The binder covers a patch of the peptidase S9 prolyl oligopeptidase catalytic domain-containing protein from Fluviicola where helices, strands and loops meet. Aromatic and other nonpolar side chains lie there among charged and polar ones.

Target sequence: MENKGFHFESPNGILRGNYASAGKNTPIVLMACGHNGFYHFGMFPTIQAYFEENGISSVAFNYSHCGISDNGDYFDDLERYKNNCRRLEVEDLTFMTKQILENDFFQQPNHLFLLGHSMGGFSAAFASQVIEKKGIALSGLIFLNSLRTLNTRTPEIMEEWKAKGVYFRPNMRTKQDLPQGSEFLAEILASDSTWNMQPIIEKLMIPCFVAHSVEDEAVPFEHGRTIFSWVYKNNLQNAFLPIPHAGHTLNTTHPMKRNSEELQFFCGQVVDWIKLKK

Starting minibinder, 71 residues: SRIERNIALAGELVEEFGSEETKEKYEKFKRKWDEKKSKLSEKRKVKIVYKLMGERLVNPSLYEELKGLLN

This is the structural model for those sequences.
Amino acid sequence: MENKGFHFESPNGILRGNYASAGKNTPIVLMACGHNGFYHFGMFPTIQAYFEENGISSVAFNYSHCGISDNGDYFDDLERYKNNCRRLEVEDLTFMTKQILENDFFQQPNHLFLLGHSMGGFSAAFASQVIEKKGIALSGLIFLNSLRTLNTRTPEIMEEWKAKGVYFRPNMRTKQDLPQGSEFLAEILASDSTWNMQPIIEKLMIPCFVAHSVEDEAVPFEHGRTIFSWVYKNNLQNAFLPIPHAGHTLNTTHPMKRNSEELQFFCGQVVDWIKLKK
Amino acid sequence: SRIERNIALAGELVEEFGSEETKEKYEKFKRKWDEKKSKLSEKRKVKIVYKLMGERLVNPSLYEELKGLLN
């Protein structure tokens, strides 16, 4: 099992991550973290290890504005955290895609997949359009517990955020109140226009694997059902995987304390789907 | 129960997204499930739920392995 840490300077800042290699000319999965995610969050190292053991390379990384300025798990840069938005995540995903294809560090993969968890699936969907426009062929998209829309907050939260220009959410792991700024607010308010996911998914012709935990309380199951409803007729390889008895992080924690049967189920189904790809 | 809710969810998804062949295979599975579920252990029921979901519900080629789990 070969894990290779990296840091790359991008126009948006340093992108840090882990490359798990299954060798040259293997499929590679670029993993897009969700809200409060980071590359070594609980389940991600386990996903990378599972893929590697099955001949699939992968990359997990921290967005430029994720709010972590080192290889740790504490949000030490609250200004970057506050200023994070989906546009920056799309730009960072696009940058990482170019690095994966052009930099010899990544050993010339033969197929590129994006896997997005939670908000990361939303950003990956938009990133796929930018990547395709740049002439880069994606072999598929994998959605894990992903949002169908940015517009998921209560009217009470939205009114406070508009009034103050920032909205704080507690993080129970770190005991921090984490700020969300005005650029993300503007994206939420543009959910029916600039940041409308539906027309993007409806036009996707590349294979899509939509997985959603049945008992996800953070992003209800209906998000995944809806995403699949937009795409299922477009490609015979499109698949929908309900994950029974699982929550938002597939019953894992950070730090990872034990293996999760639900995580193993997800990983096995994704591996089978990637390998059945012609 | 969680198991019964997941079996029912599979039926909803097959009705929404499934081909006519997939719908027919699910209905045959469901009838056999209803006949036999009271005689199955909880461990076996969980295995059936995972197998059912892993067949990706909308793919009609998936149901042959489920026959073995119900016997």
């Amino acid at each position: 099992m070969e894990n290779k840490g990296f840091h790359f300077e991008s126009p948006n800042g340093i992108l840090r991550g882990n490359y798990a290699s299954a060798g040259k000319n293997t499929p590679i999965v670029l993993m897009a973290c969700g809200h409060n995610g980071f590359y070594h969050f609980g389940m991600f190292p386990t996903i990378q290890a599972y893929f590697e053991e099955n001949g699939i390379s992968s990359v997990a990384f921290n967005y430029s504005h994720c709010g972590i300025s080192d290889n740790g798990d504490y949000f030490d840069d609250l200004e970057r955290y506050k200023n994070n938005c989906r546009r920056l995540e799309v730009e960072d995903l696009t940058f990482m895609t170019k690095q994966i294809l052009e930099n010899d560090f990544f050993q010339q993969p033969n197929h590129l997949f994006l896997l997005g968890h939670s908000m990361g699936g939303f950003s990956a969907a938009f990133a796929s359009q930018v990547i395709e426009k740049k002439g880069i062929a994606l072999s598929g998209l994998i959605f894990l517990n992903s949002l169908r829309t940015l517009n998921t907050r209560t009217p009470e939260i939205m009114e406070e955020w508009k009034a103050k220009g920032v909205y704080f959410r507690p993080n129970m792991r770190t005991k921090q109140d984490l700020p969300q700024g005005s650029e993300f607010l503007a994206e939420i308010l543009a959910s029916d226009s600039t940041w409308n996911m539906q027309p993007i998914i409806e036009k996707l012709m590349i294979p899509c694997f939509v997985a959603h935990s049945v008992e996800d309380e953070a992003v209800p199951f209906e998000h995944g059902r809806t995403i699949f409803s937009w795409v299922y007729k477009n490609n015979l390889q499109n698949a929908f995987l309900p994950i029974p008895h699982a929550g938002h992080t597939l019953n894992t924690t950070h730090p990872m304390k034990r293996n999760s049967e639900e995580l193993q189920f997800f990983c096995g189904q994704v591996v089978d789907w990637i390998k059945l790809k012609k | 129960s969680r198991i019964e809710r997941n079996i029912a969810l599979a039926g909803e998804l097959v009705e929404e997204f499934g081909s006519e062949e997939t719908k027919e295979k699910y209905e045959k599975f469901k009838r056999k499930w209803d006949e036999k579920k009271s005689k199955l252990s909880e461990k076996r029921k969980v295995k059936i739920v995972y197998k059912l979901m892993g067949e990706r519900l909308v793919n009609p080629s998936l149901y042959e392995e489920l026959k073995g789990l119900l016997n």

All structures and binding outcomes here are computed rather than measured, and they may be mistaken.

The binder meets the target with helices 1 and 3. Below, residues numbered up to 71 are the binder's, and those above 200 are the target's. Each step makes one or more swaps in the parent, the best design so far, and is judged against it.

## Step 1: Y50Q and L57P

Once Y50Q and L57P are made, the predicted interaction is weakened. Y50, in helix 3, rests against target P244 and F265 and hydrogen-bonds to E262, whereas glutamine only grazes F265. In the following loop, proline gives up L57's faint contact with P242. The lost ring is a plausible cause, though the swaps are not separated. Neither is kept.

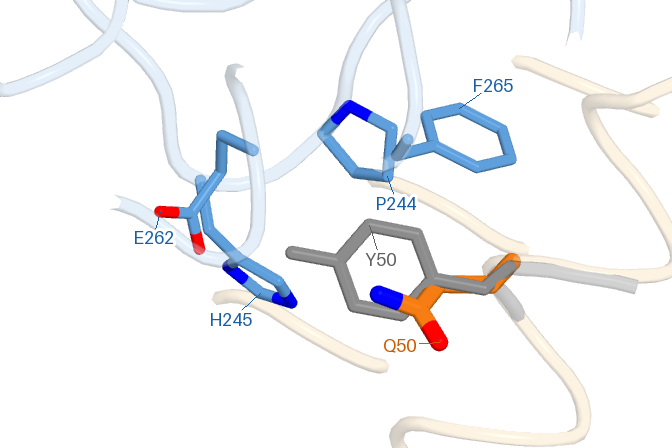
Y50Q beside target P244, H245, E262 and F265, with the old side chain gray, the new one orange and target residues blue. The close-ups each come from a single predicted structure, whose polar contacts are dashed; the text counts only contacts that most of the models share.

## Step 2: I3M and Y50H

By prediction, I3M with Y50H is a loss for binding. Histidine still lies against target P244 and F265 but lacks the hydrogen bond to E262. In helix 1, M3 brushes H245, and R2 gains a hydrogen bond to it. A smaller, more polar ring at position 50 may suit its nonpolar neighbors less well. The parent stays.

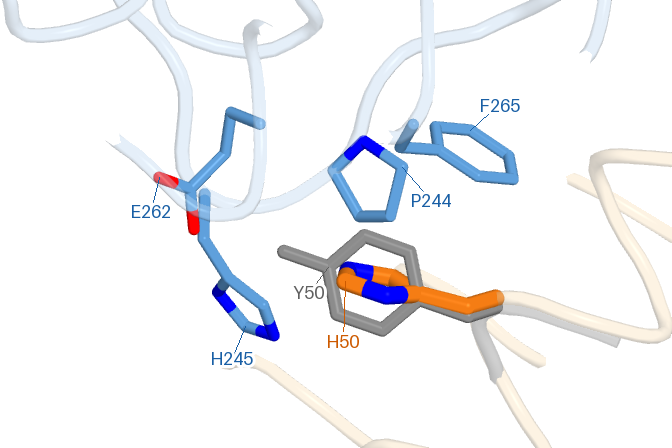
Y50H beside target P244, H245, E262 and F265.

## Step 3: F17E, Y50F and R56K

With F17E, Y50F and R56K in place, predicted binding falls steeply. The parent's F17, in helix 1, nestles against target R225, F228, S229 and Y232, while R56, in helix 3, touches A239. The variant cannot be placed reliably, so its contacts are unknown. A carboxylate is probably a poor match for F17's aromatic surroundings, but any of the swaps could contribute. All are dropped.

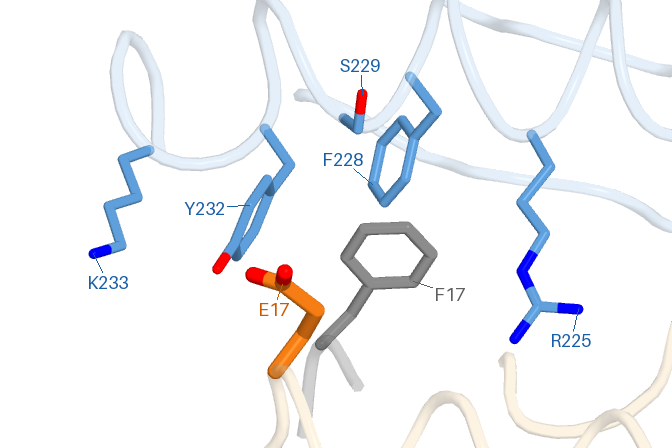
F17E overlaid on the parent's pose, with target R225, F228, S229, Y232 and K233.

## Step 4: L9Y, F17E and G54R

Once L9Y, F17E and G54R are made, the modelled interaction is severely undermined. The binder adopts a different pose. Position 9, in helix 1, leaves target V214 and F221 for T253, K257 and R258, and E17 hydrogen-bonds to the backbone of T249, L250 and N251. In helix 3, R54 loses glycine's light contact with L241, F265 and Q269. The new polar bonds apparently cannot replace the original fit, and the parent stands.

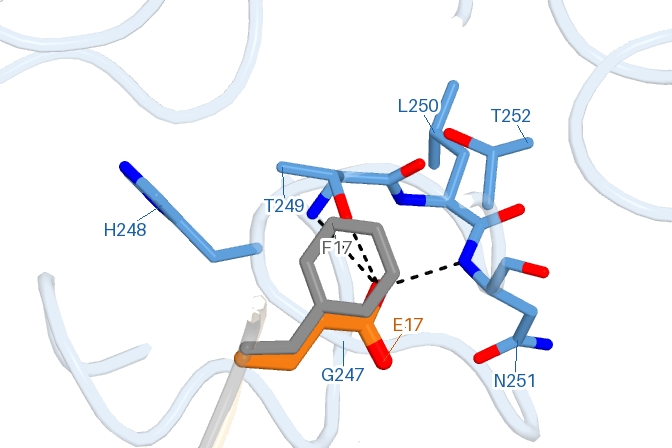
F17E with the old binder overlaid on the new pose, beside target G247, T249, L250 and N251.

## Step 5: N6Q and F17Q

In the calculation, N6Q with F17Q is a large loss for binding. The swaps alter both N6, which hydrogen-bonds from helix 1 to target H245, and the ring facing F228 and Y232. No dependable pose emerges. Since glutamine is neutral, avoiding a charge at position 17 may not be enough. Both swaps are discarded.

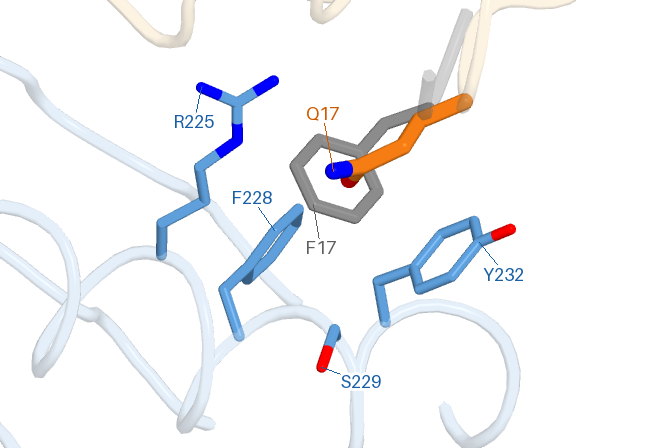
F17Q overlaid on the parent's pose, with target R225, F228, S229 and Y232.

## Step 6: F17L and Y50H

With F17L and Y50H in place, computed binding drops sharply. Leucine reaches target F228 and Y232 but no longer R225 or S229, and H50 only skims P244 and F265. Y50H accompanies a milder loss in step 2, which suggests that position 17 needs a broad, flat side chain as well as a nonpolar one. The parent is retained.

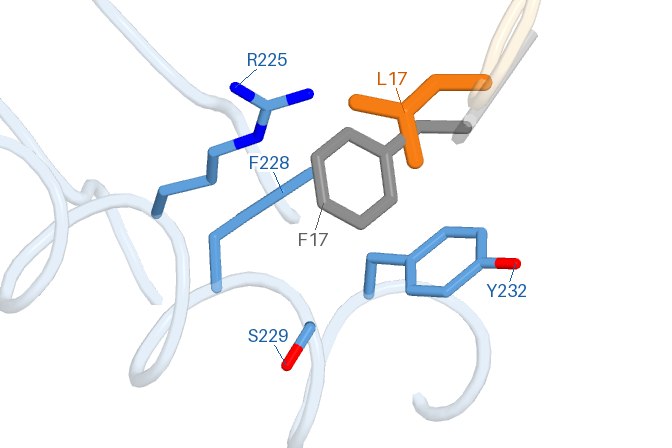
F17L beside target R225, F228, S229 and Y232.

## Step 7: G54A

Once G54A is made, the predicted interaction remains much as in the parent. Alanine adds a methyl group, yet like glycine it only brushes target L241, F265 and Q269. The swap is not adopted.

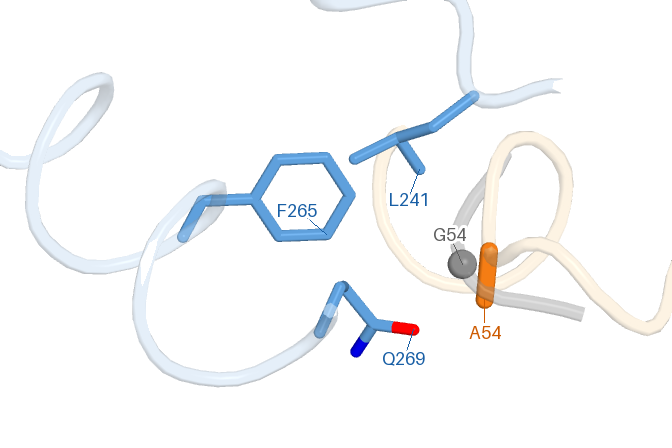
G54A beside target L241, F265 and Q269.

## Step 8: I3V and Y50F

As modelled, I3V with Y50F is a gain for binding. Phenylalanine keeps the ring against target P244 and F265 and touches E262 without a hydrogen bond. V46, a helical turn away, now meets H245, while position 3 has no lasting contact before or after. The ring seems to matter more than the hydroxyl, which must shed water to enter the interface, although neither swap is tested alone. This variant becomes the parent.

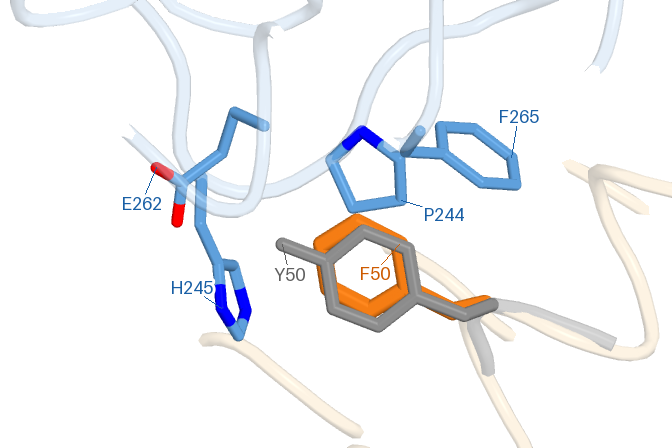
Y50F beside target P244, H245, E262 and F265.

## Step 9: F50Y, G54A and R56A

With F50Y, G54A and R56A in place, expected binding stays about level. Tyrosine hydrogen-bonds to target E262 and the P244 backbone, and A54 settles against F265 and Q269. In this parent, R56 lies along A239 and W273 and hydrogen-bonds to the K278 backbone. Alanine gives all that up, but binder L57 now rests on F240 and forms a backbone-to-backbone hydrogen bond with it, while V58 meets A239. Gains and losses may cancel, and the parent is unchanged.

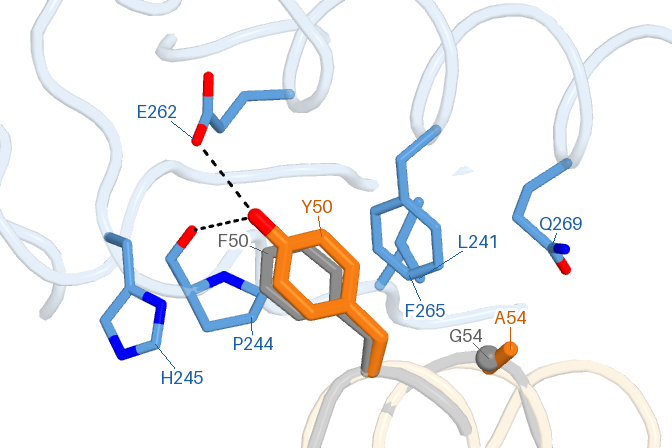
F50Y and G54A beside target L241, P244, H245, E262, F265 and Q269.

## Step 10: E16K, F50I and R56Q

Once E16K, F50I and R56Q are made, the computed interaction is greatly weakened. The parent's E16, in helix 1, forms a salt bridge with target R225, so lysine would bring like charges together. Isoleucine also removes the ring beside P244 and F265, and glutamine shortens residue 56. Without a trustworthy pose, these remain possible explanations only. None of the swaps is kept.

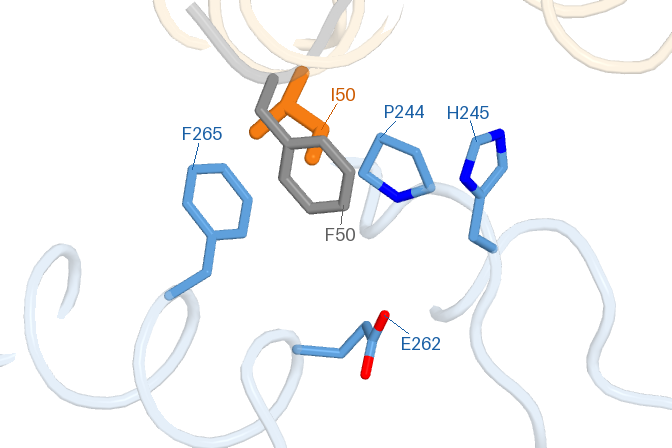
F50I overlaid on the parent's pose, with target P244, H245, E262 and F265.

## Step 11: R56I

By prediction, R56I is a gain for binding. Isoleucine surrenders arginine's contacts with target A239, W273 and K278 and makes no persistent ones itself. As in step 9, L57 pairs its backbone with F240 and leans on that residue, and V58 reaches A239. Removing the long, charged side chain probably lets the binder loop settle along the target strand. R56I is carried forward.

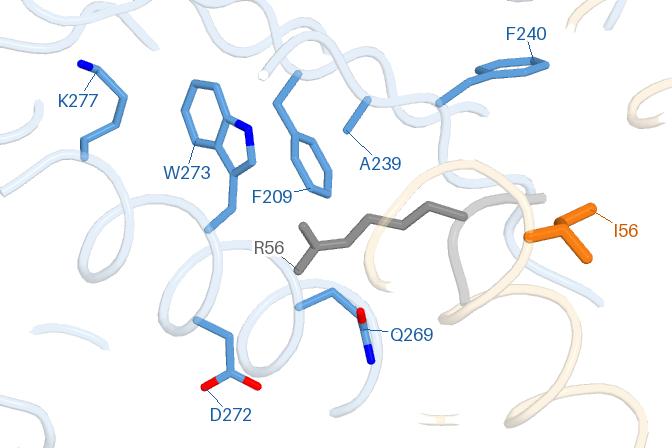
R56I with target F209, A239, F240 and W273 among the surrounding residues.

## Step 12: G54A

With G54A in place on the new parent, predicted binding holds roughly steady. The methyl group now sits against target F265 and Q269, which glycine only grazes. Closer contact brings no clear benefit, so the parent keeps glycine.

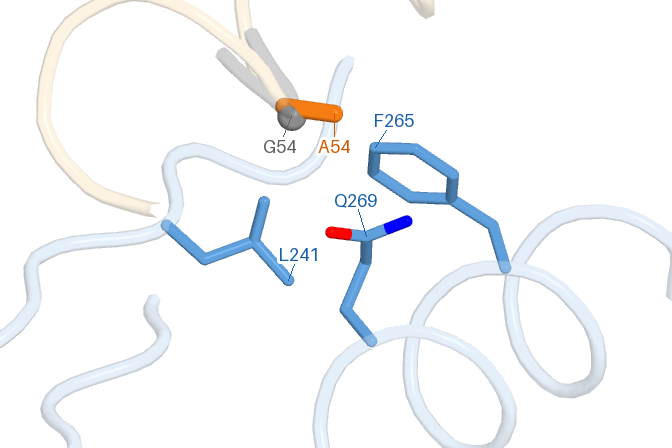
G54A near target L241, F265 and Q269.

## Step 13: F17V and M53P

Once F17V and M53P are made, the modelled interaction is badly undermined. No reliable placement is found. Valine is probably too short to span F17's site, and proline both removes the methionine lying against target P242 and P244 and risks kinking helix 3. The parent stays.

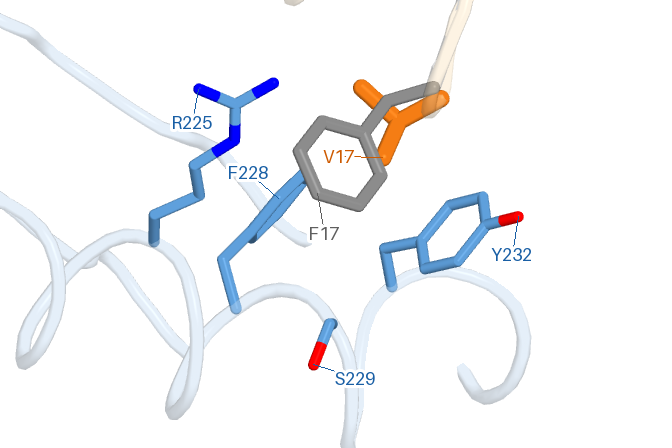
F17V overlaid on the parent's pose, with target R225, F228, S229 and Y232.

## Step 14: Y26F, K51R and G54A

In the calculation, Y26F, K51R and G54A together make little difference to binding. Positions 26, in helix 2, and 51, in helix 3, have no stable target contact in either form. A54 again meets F265 and Q269, while L13 in helix 1 loses touch with P242. The swaps are set aside.

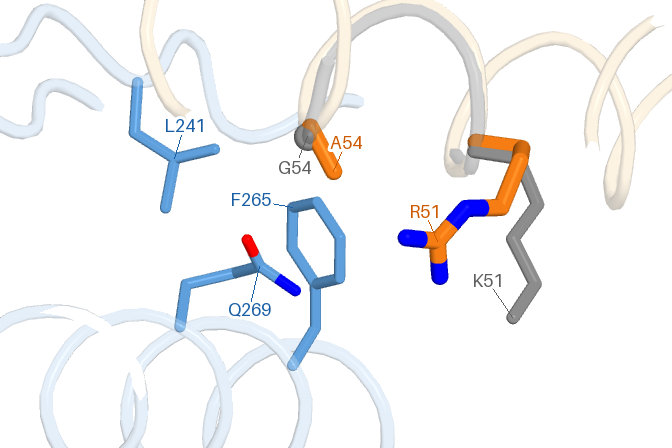
G54A and K51R with target L241, F265 and Q269.

## Step 15: S19T and G54A

With S19T and G54A in place, expected binding is essentially unchanged. Neither serine nor threonine engages the target from loop position 19, and A54 repeats its contact with F265 and Q269. The parent is retained.

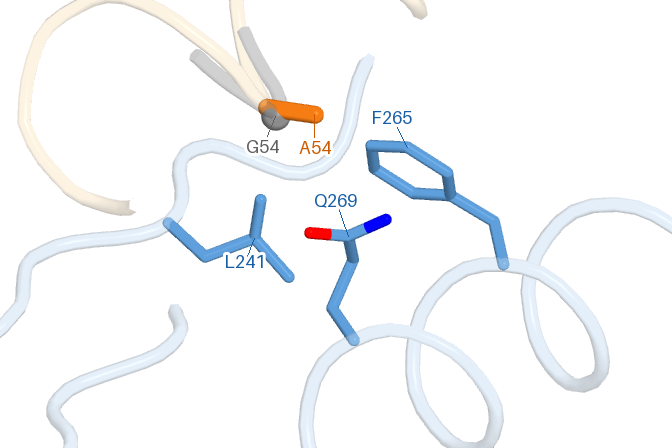
G54A alongside target L241, F265 and Q269.

## Step 16: G54A, E55W and K67I

Once G54A, E55W and K67I are made, the predicted interaction is strengthened. A54 lies against target F265 and Q269, and L13 parts from P242. Positions 55, in helix 3, and 67, in helix 4, make no sustained target contact before or after. Because G54A alone is neutral, the gain presumably involves one or both of the other swaps, but the contacts do not explain it. All three pass into the parent.

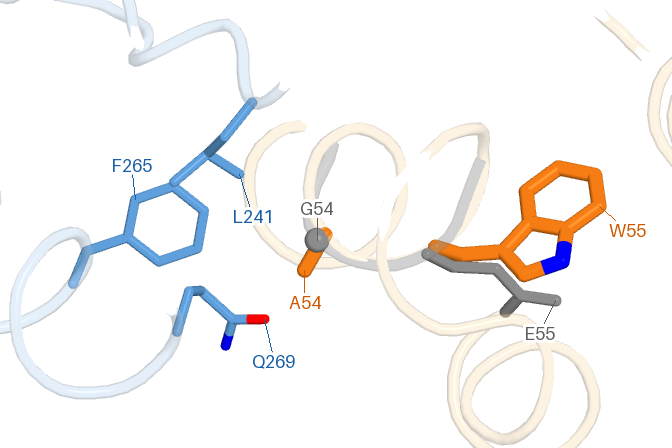
G54A and E55W with target L241, F265 and Q269.

## Step 17: L9D, F17H and F50I

As modelled, the combination of L9D, F17H and F50I is a loss for binding. Aspartate leaves target F221 and only skims V214. Histidine keeps F228, S229 and Y232 but loses R225, and isoleucine holds F265 without P244 or E262. Thinner nonpolar contact is a likely cause, though it cannot be assigned to one site. The swaps are dropped.

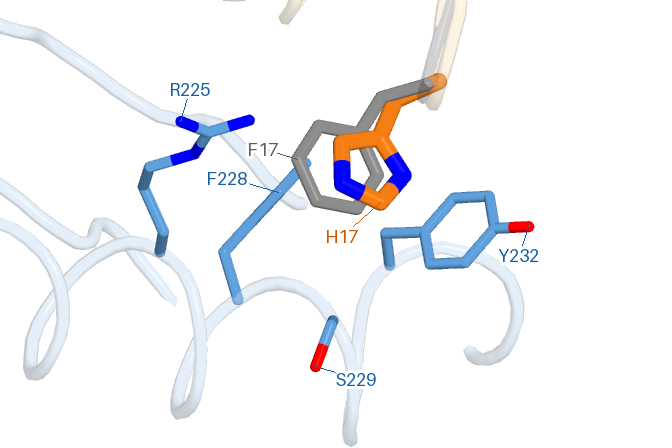
F17H beside target R225, F228, S229 and Y232.

## The resulting design

The best design comes from step 16. It carries I3V, Y50F, G54A, E55W, R56I and K67I, and its predicted binding is far better than that of the starting design.

Final sequence: SRVERNIALAGELVEEFGSEETKEKYEKFKRKWDEKKSKLSEKRKVKIVFKLMAWILVNPSLYEELIGLLN

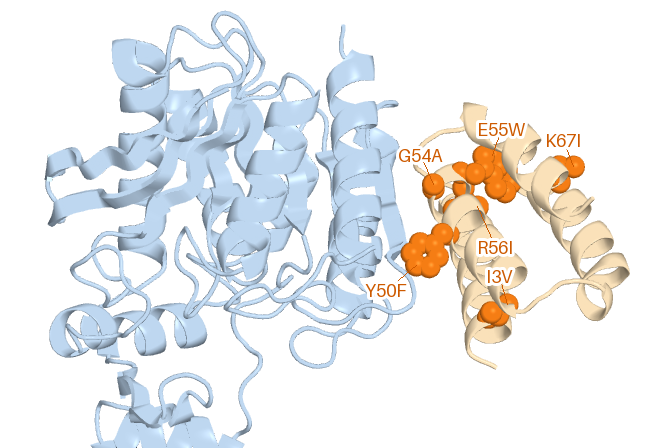
The final complex, with the target pale blue, the binder pale orange and side chains that differ from the start as orange spheres.

## What this target wants

The predictions favor phenylalanine at binder position 17, against target R225, F228, S229 and Y232, and at position 50, against P244, E262 and F265, where tyrosine also appears workable. Nonpolar side chains support these rings: L9 on V214 and F221, L13 on R225 and F240, V46 on H245, and V49 and M53 around P244. The best design also keeps salt bridges from E12 and E16 to target R225 and from R2 to E215.

At position 56, isoleucine is favored over arginine, apparently because it frees L57 and V58 to lie along the target strand around F240. Position 54 accepts glycine or alanine.

The predictions disfavor designs with smaller or more polar residues at 17, glutamine, histidine or isoleucine at 50, a positive charge facing R225, or proline within helix 3. These cautions come from combined swaps, and are best supported at position 17, where every replacement tried accompanies weaker predicted binding.